A methionine, its flexible, oily side chain set among leucines and glutamines on a helix, marks the site considered here on the flagellar transcriptional regulator FlhD.

Target sequence: MQANELTMEIKELNLTYLMLAQQMVRADKDMAIFRLGISKDIAEILGVLTPGQILKLSNSNMMLCRIRFDDSLVLGMLANYGKEKTMVQSHAAILLAGQPVEEIS

The starting design is a helical minibinder of 73 residues: SALEILKAQVRETLDYFVDDPDIVQLIYDMFFNGNIEDEATVHKIADLLGEYGGKEDGLIFVRAFKRLYHIAQ

The two are predicted to dock like this:
């Protein structure tokens, strides 16, 4: 994939993400906070962005969204799910990831 | 409802980029009352957005709205 094509894919993904997030917040802010893993303040901002602001934010070389579970222990256990006796450890890692990991990081 | 919120978002976006209200209504109807599962319809809407609103962004908007439409169903 050429570098120019990658940049266009990132912009398309960013746009889709922002529009989905805005729709979710406008439909049910509390559910959006839960499912998006965002703060109430961010949810309120997303809900009032204009199409021009959404387009401008989406026009970036960087992904706007990130992996919610960015703990390598959690991801490593999920990647090994079903091969070993890691089911119990994977459930524990998922429960621990329910902590405000974003605040620690 | 989720569908009503999507309709408002689509209308808001079309009104933002397209000055001609007849074209806004045409695109809106093609999206919600036409066959959005048909790729030809998707490309016709993108071409109208490009011609009357914003050429570079038409297809990505239609694809985003199509995905949101599937979620609202």
């Amino acid at each position: 994939m050429q570098a120019n094509e990658l940049t266009m894919e990132i912009k398309e993904l960013n746009l889709t993400y922002l529009m989905l997030a805005q729709q979710m917040v406008r439909a049910d802010k509390d559910m959006a906070i839960f499912r998006l893993g965002i703060s109430k303040d961010i949810a309120e901002i997303l809900g009032v962005l204009t199409p021009g602001q959404i387009l401008k934010l989406s026009n970036s070389n960087m992904m706007l969204c990130r992996i919610r579970f960015d703990d390598s222990l959690v991801l490593g256990m999920l990647a090994n799910y079903g091969k070993e006796k890691t089911m119990v450890q994977s459930h524990a890692a998922i429960l621990l990831a329910g902590q405000p990991v974003e605040e620690i990081s | 409802s989720a569908l009503e919120i999507l309709k408002a978002q689509v209308r808001e976006t079309l009104d933002y980029f397209v000055d001609d209200p007849d074209i806004v209504q045409l695109i809106y109807d093609m999206f919600f009352n036409g066959n959005i599962e048909d790729e030809a319809t998707v490309h016709k809407i993108a071409d109208l957005l490009g011609e009357y609103g914003g050429k570079e962004d038409g297809l990505i908007f239609v694809r985003a709205f199509k995905r949101l439409y599937h979620i609202a169903q």

All structures and outcomes below are computed, and none has been measured. Each design makes one change to the working design, meaning the best so far, and is compared with it.

## Design 1: L68F

Problem: The starting design has no reliably modelled pose, so L68, on binder helix 4, has no contacts to go by. What does phenylalanine do here?

Solution: It is expected to reduce affinity, and L68 stays. The pose remains uncertain, so contacts cannot explain the result.

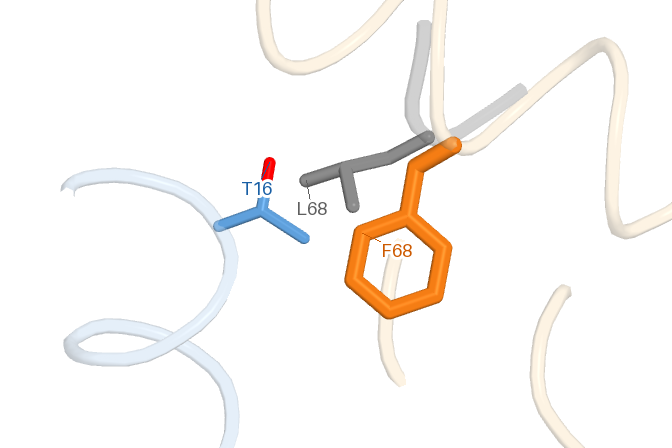
L68F near target T16, with the old binder laid onto the new pose, the old side chain gray, the new one orange and the target blue. These views use one predicted model apiece and draw its polar contacts as dashes; the description keeps to bonds found in a majority of the models.

## Design 2: I71M

Problem: Binder I71, further along helix 4, likewise has no assignable partner. How does unbranched methionine compare?

Solution: The change is expected to enhance affinity and joins the working design. The binder now takes a definite pose, with M71 against target L20. A longer, more flexible side chain may reach this leucine more easily.

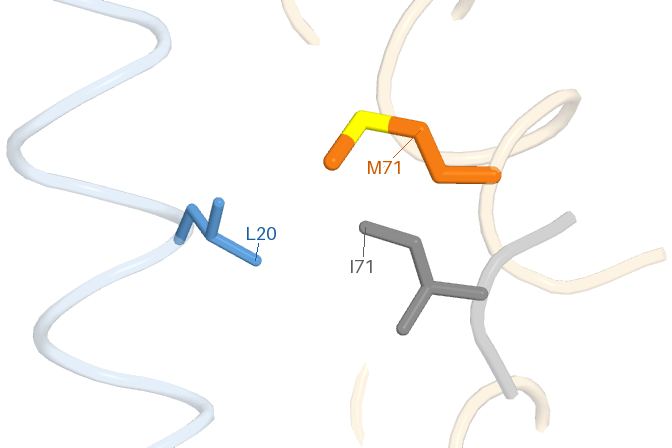
I71M beside target L20.

## Design 3: E12K

Problem: Binder E12, on helix 1, forms a salt bridge with target R26 and touches target P51. What follows from reversing its charge?

Solution: A large reduction in affinity is expected, so the glutamate stays. The variant cannot be placed reliably, probably because lysine turns attraction to the positive R26 into repulsion.

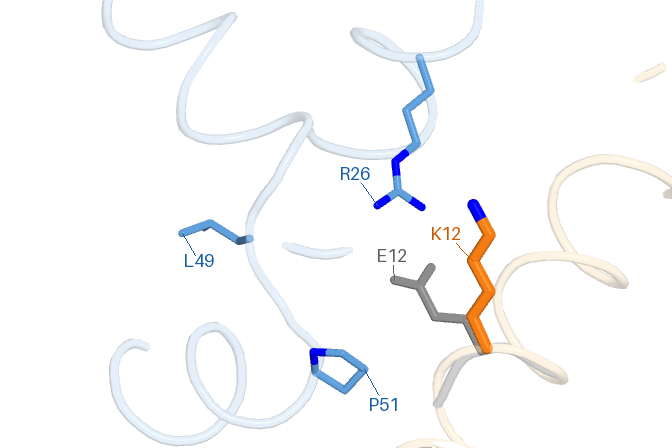
E12K with target R26, L49 and P51, the variant laid onto the earlier design's pose.

## Design 4: E51K

Problem: Binder E51, on helix 3, makes no lasting contact with the target. Does the same charge reversal matter here?

Solution: It is expected to reduce affinity and is dropped. K51 finds no steady partner either, while binder K55 loses target L55 and binder F61 loses target M19. The effect may be indirect, and its cause is unclear.

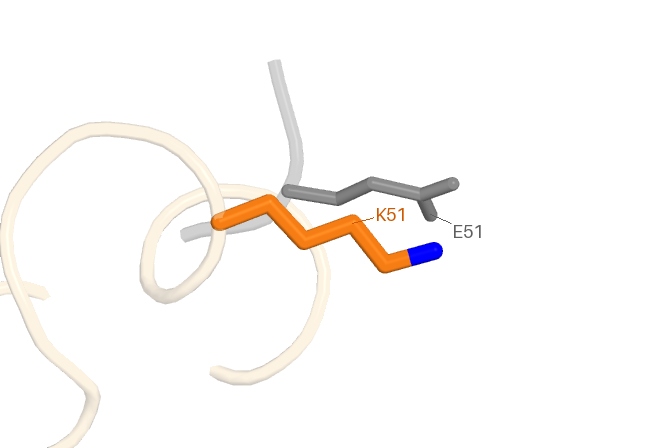
E51K, with no target residue near enough to draw.

## Design 5: Y16L

Problem: Binder Y16, on helix 1, lies against target T50, P51 and G52, where a loop runs into a helix. How does leucine fare in its place?

Solution: Predicted affinity is sharply reduced, and Y16 stays. No dependable pose remains. Flat aromatic rings often sit well against proline and the exposed backbone at glycine, a fit that leucine probably cannot reproduce.

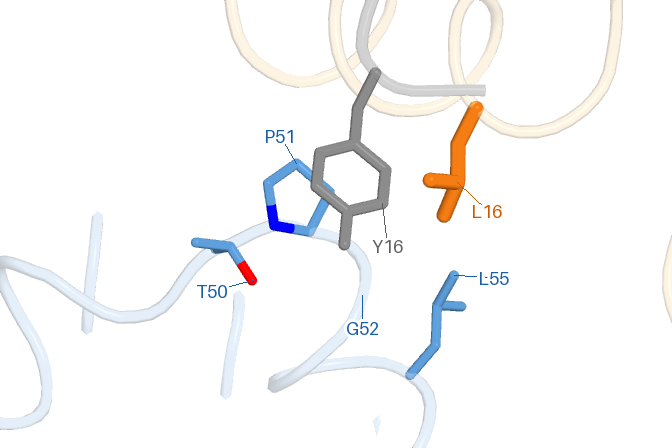
Y16L with target T50, P51, G52 and L55.

## Design 6: L68W

Problem: In the working design, binder L68 nestles among target T16, M19 and L20. What happens with the much larger tryptophan?

Solution: This is expected to reduce affinity greatly, so leucine is retained. The binder loses its defined placement, suggesting that the double ring is too bulky for this space.

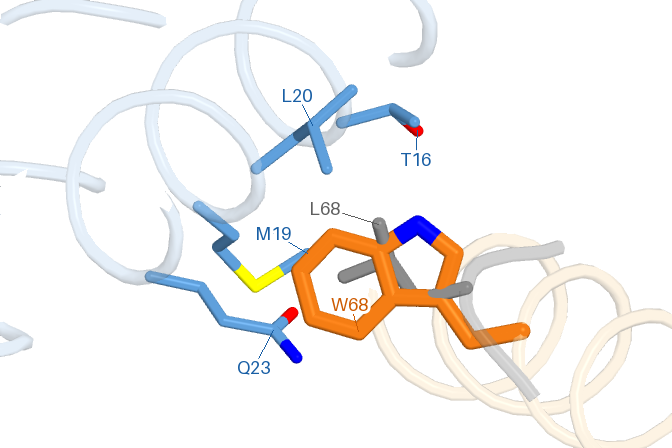
L68W with target T16, M19, L20 and Q23.

## Design 7: F65W

Problem: Binder F65, one turn earlier on helix 4, touches M19, the target methionine that marks the site. What does tryptophan do at this position?

Solution: Enhanced affinity is expected, and F65W is carried forward. W65 still meets M19. Binder D57 gains contact with target L55, while binder K55 leaves L55 and binder F61 leaves M19. The broader ring may cover the methionine better, though these nearby shifts could also contribute.

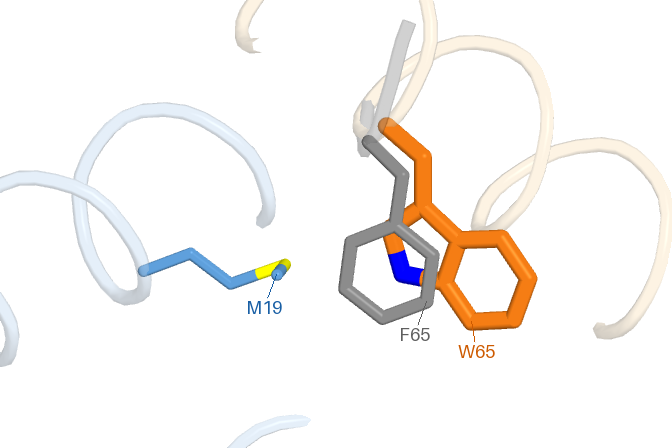
F65W beside target M19.

## Design 8: I60W

Problem: Binder I60, on helix 4, contacts target M8, K11, E12 and L15. How does tryptophan compare here?

Solution: It is expected to reduce affinity, and I60 stays. W60 keeps M8 and K11 but trades target E12 and L15 for target L55 and N59. The ring apparently cannot occupy isoleucine's snug place against the helix, and its new contacts do not seem to compensate.

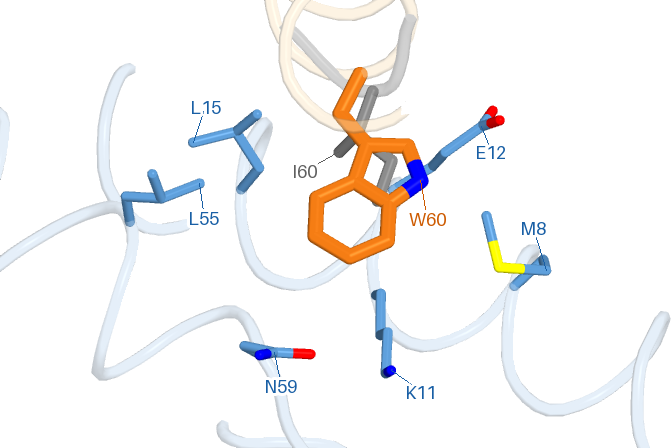
I60W with target M8, K11, E12, L15, L55 and N59.

## Design 9: Q9H

Problem: Binder Q9, on helix 1, hydrogen-bonds to target Q22, Q23 and the backbone of M19, and also rests against M19 and Q23. What is the effect of histidine, another polar residue?

Solution: A reduction in affinity is expected, so Q9 remains. H9 touches M19, Q22 and Q23 and still bonds to the glutamines, but the backbone bond disappears, and binder E12 loses target P51. The rigid ring probably cannot match the geometry of glutamine's amide.

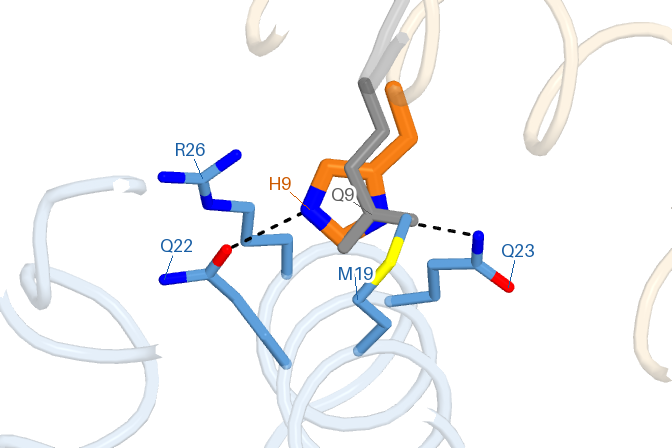
Q9H with target M19, Q22, Q23 and R26.

## Design 10: T13I

Problem: Binder T13, on helix 1, touches target P51. What comes of replacing it with the larger, nonpolar isoleucine?

Solution: The change is expected to reduce affinity and is set aside. I13 keeps P51 and adds target M19, while binder R67 gains a salt bridge with target E12. These gains leave the outcome unexplained: more contacts need not mean a better design.

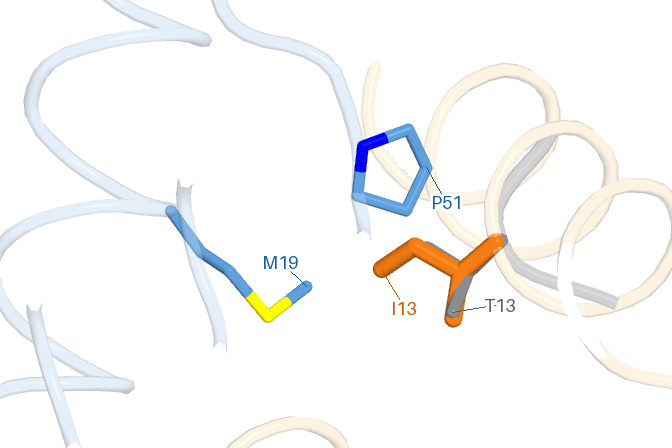
T13I with target M19 and P51.

## Design 11: Q9M

Problem: Binder Q9 bonds to the target's M19 backbone and to Q22 and Q23. How does methionine, similar in size but nonpolar, perform?

Solution: Modelled affinity is greatly reduced, and glutamine stays. No trustworthy pose emerges. Methionine cannot replace the amide's hydrogen bonds, which may be why it costs more than histidine, which preserves some of them.

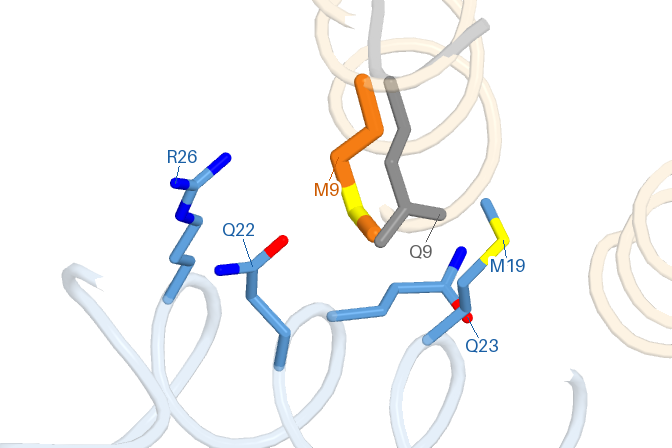
Q9M with target M19, Q22, Q23 and R26.

## Design 12: L68Y

Problem: Tyrosine offers a ring tipped with a hydroxyl. How does it suit the place of binder L68, against target T16, M19 and L20?

Solution: It is expected to reduce affinity severely and is not kept. The pose becomes uncertain. Together with phenylalanine and tryptophan, this suggests that rigid aromatic rings fit poorly here.

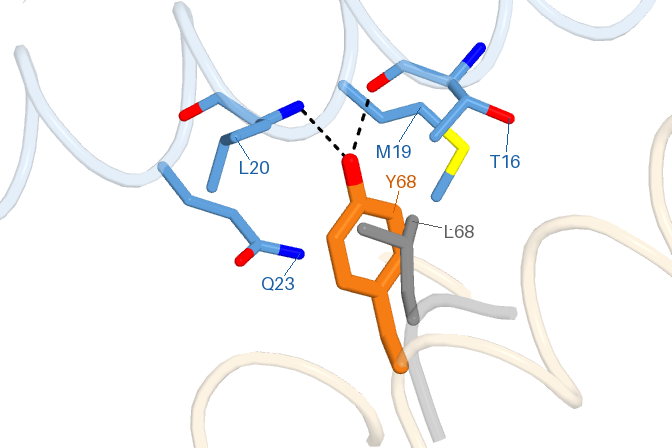
L68Y with target T16, M19, L20 and Q23.

## Design 13: Y16Q

Problem: Binder Y16 covers target T50, P51 and G52. What happens when glutamine's amide replaces the ring?

Solution: A steep reduction in affinity is expected, so Y16 stays. Q16 touches P51 and hydrogen-bonds to the G52 backbone, but no longer lies against T50 or G52. As with leucine, the likely cost is the missing aromatic face, which the new bond does not offset.

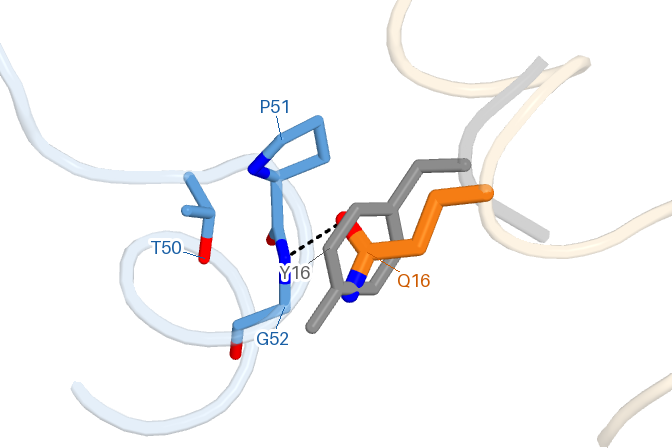
Y16Q with target T50, P51 and G52.

## Design 14: I5A

Problem: Binder I5, early in helix 1, contacts target Q23. What does trimming it to alanine do?

Solution: This is expected to enhance affinity, and A5 enters the working design. Alanine still touches Q23. It favors helices and may crowd the polar glutamine less, although the unchanged contact does not settle the reason.

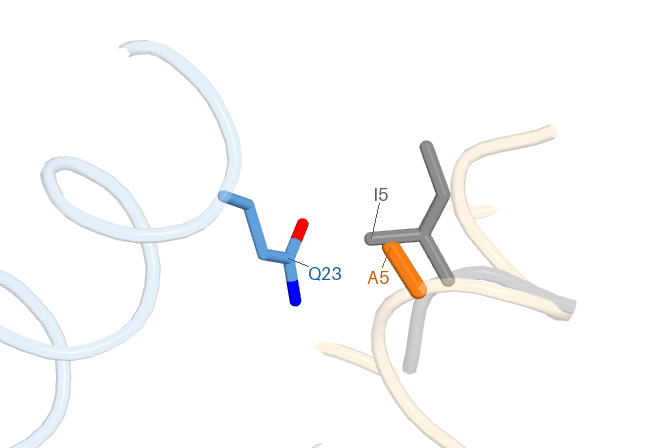
I5A beside target Q23.

## Design 15: G53I

Problem: Binder G53, on helix 3, has no consistent target partner. Does giving it an isoleucine side chain make a difference?

Solution: Predicted affinity is enhanced, and the change is kept. I53 has no steady target contact either, but binder F17 now reaches target G52, and binder D57 hydrogen-bonds to target N59. Replacing flexible glycine may steady the binder or adjust how its helices meet the target.

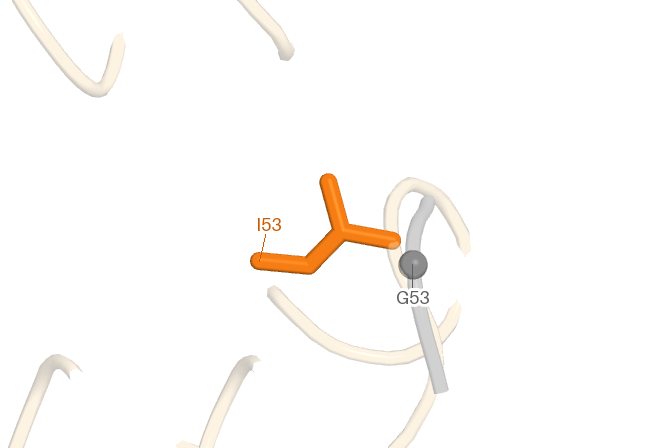
G53I, with no target residue near enough to draw.

## Design 16: L68T

Problem: Binder L68 sits against target T16, M19 and L20. How does the smaller, polar threonine compare?

Solution: It is expected to reduce affinity, so L68 remains. T68 only grazes target T16, M19, L20 and Q23. Threonine seems too short to fill a space for which the aromatic residues seem too bulky.

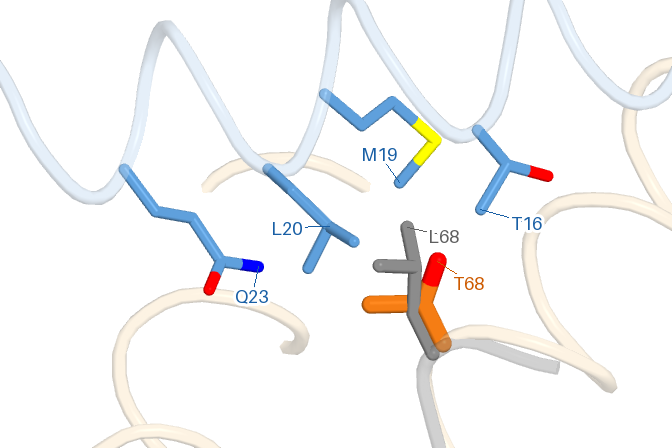
L68T with target T16, M19, L20 and Q23.

## Design 17: F17V

Problem: Binder F17, on helix 1, rests on target P51, G52 and L55. What is the effect of valine, also hydrophobic but more compact?

Solution: The change is expected to reduce affinity greatly, and F17 stays. V17 makes no lasting target contact. Binder T13 also loses target P51, binder Y16 loses target T50, and binder E56 loses its salt bridge with target K11. The phenyl ring probably helps seat both helices 1 and 4.

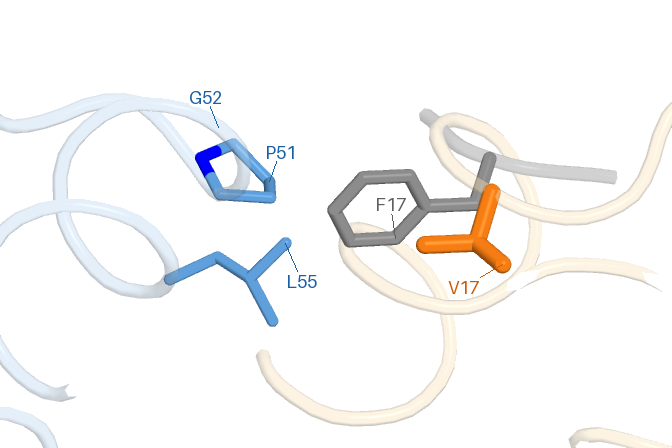
F17V with target P51, G52 and L55.

## The best design and the target's preferences

The best design carries I5A+G53I+F65W+I71M. It has a confidently modelled interface, and its changes together are expected to enhance affinity greatly over the start.

Final sequence: SALEALKAQVRETLDYFVDDPDIVQLIYDMFFNGNIEDEATVHKIADLLGEYIGKEDGLIFVRAWKRLYHMAQ

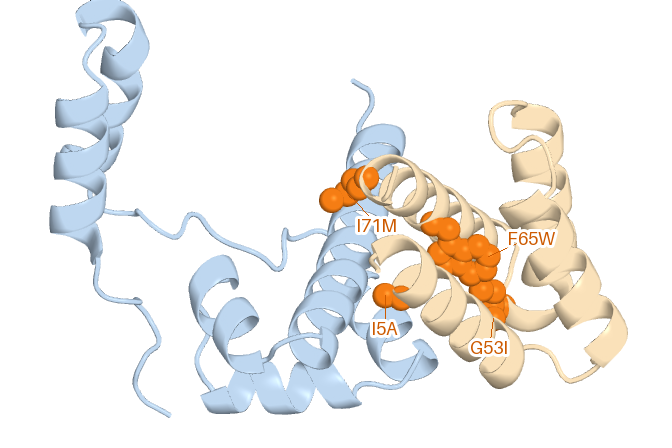
The whole final complex, with the target pale blue, the binder pale orange and the side chains of I5A+G53I+F65W+I71M as orange spheres.

The predictions favor an interface carried by binder helices 1 and 4. On helix 1, they favor glutamine at position 9 for hydrogen bonds to target Q22, Q23 and the M19 backbone, and a negative charge at 12 opposite target R26. Aromatic rings at 16 and 17 cover the target around P51 and G52, while smaller residues are preferred at 5 (alanine) and 13 (threonine).

On helix 4, they favor hydrophobic side chains matched to the available space: isoleucine at 60 against target M8, K11, E12 and L15, tryptophan at 65 on target M19, leucine at 68 among target T16, M19 and L20, and methionine at 71 on target L20. Away from the interface, isoleucine is preferred to glycine at binder position 53.

In the binder, the predictions argue against lysine at 12 or 51, histidine or methionine at 9, isoleucine at 13, loss of the ring at 16 or 17, tryptophan at 60, and either an aromatic ring or threonine at 68.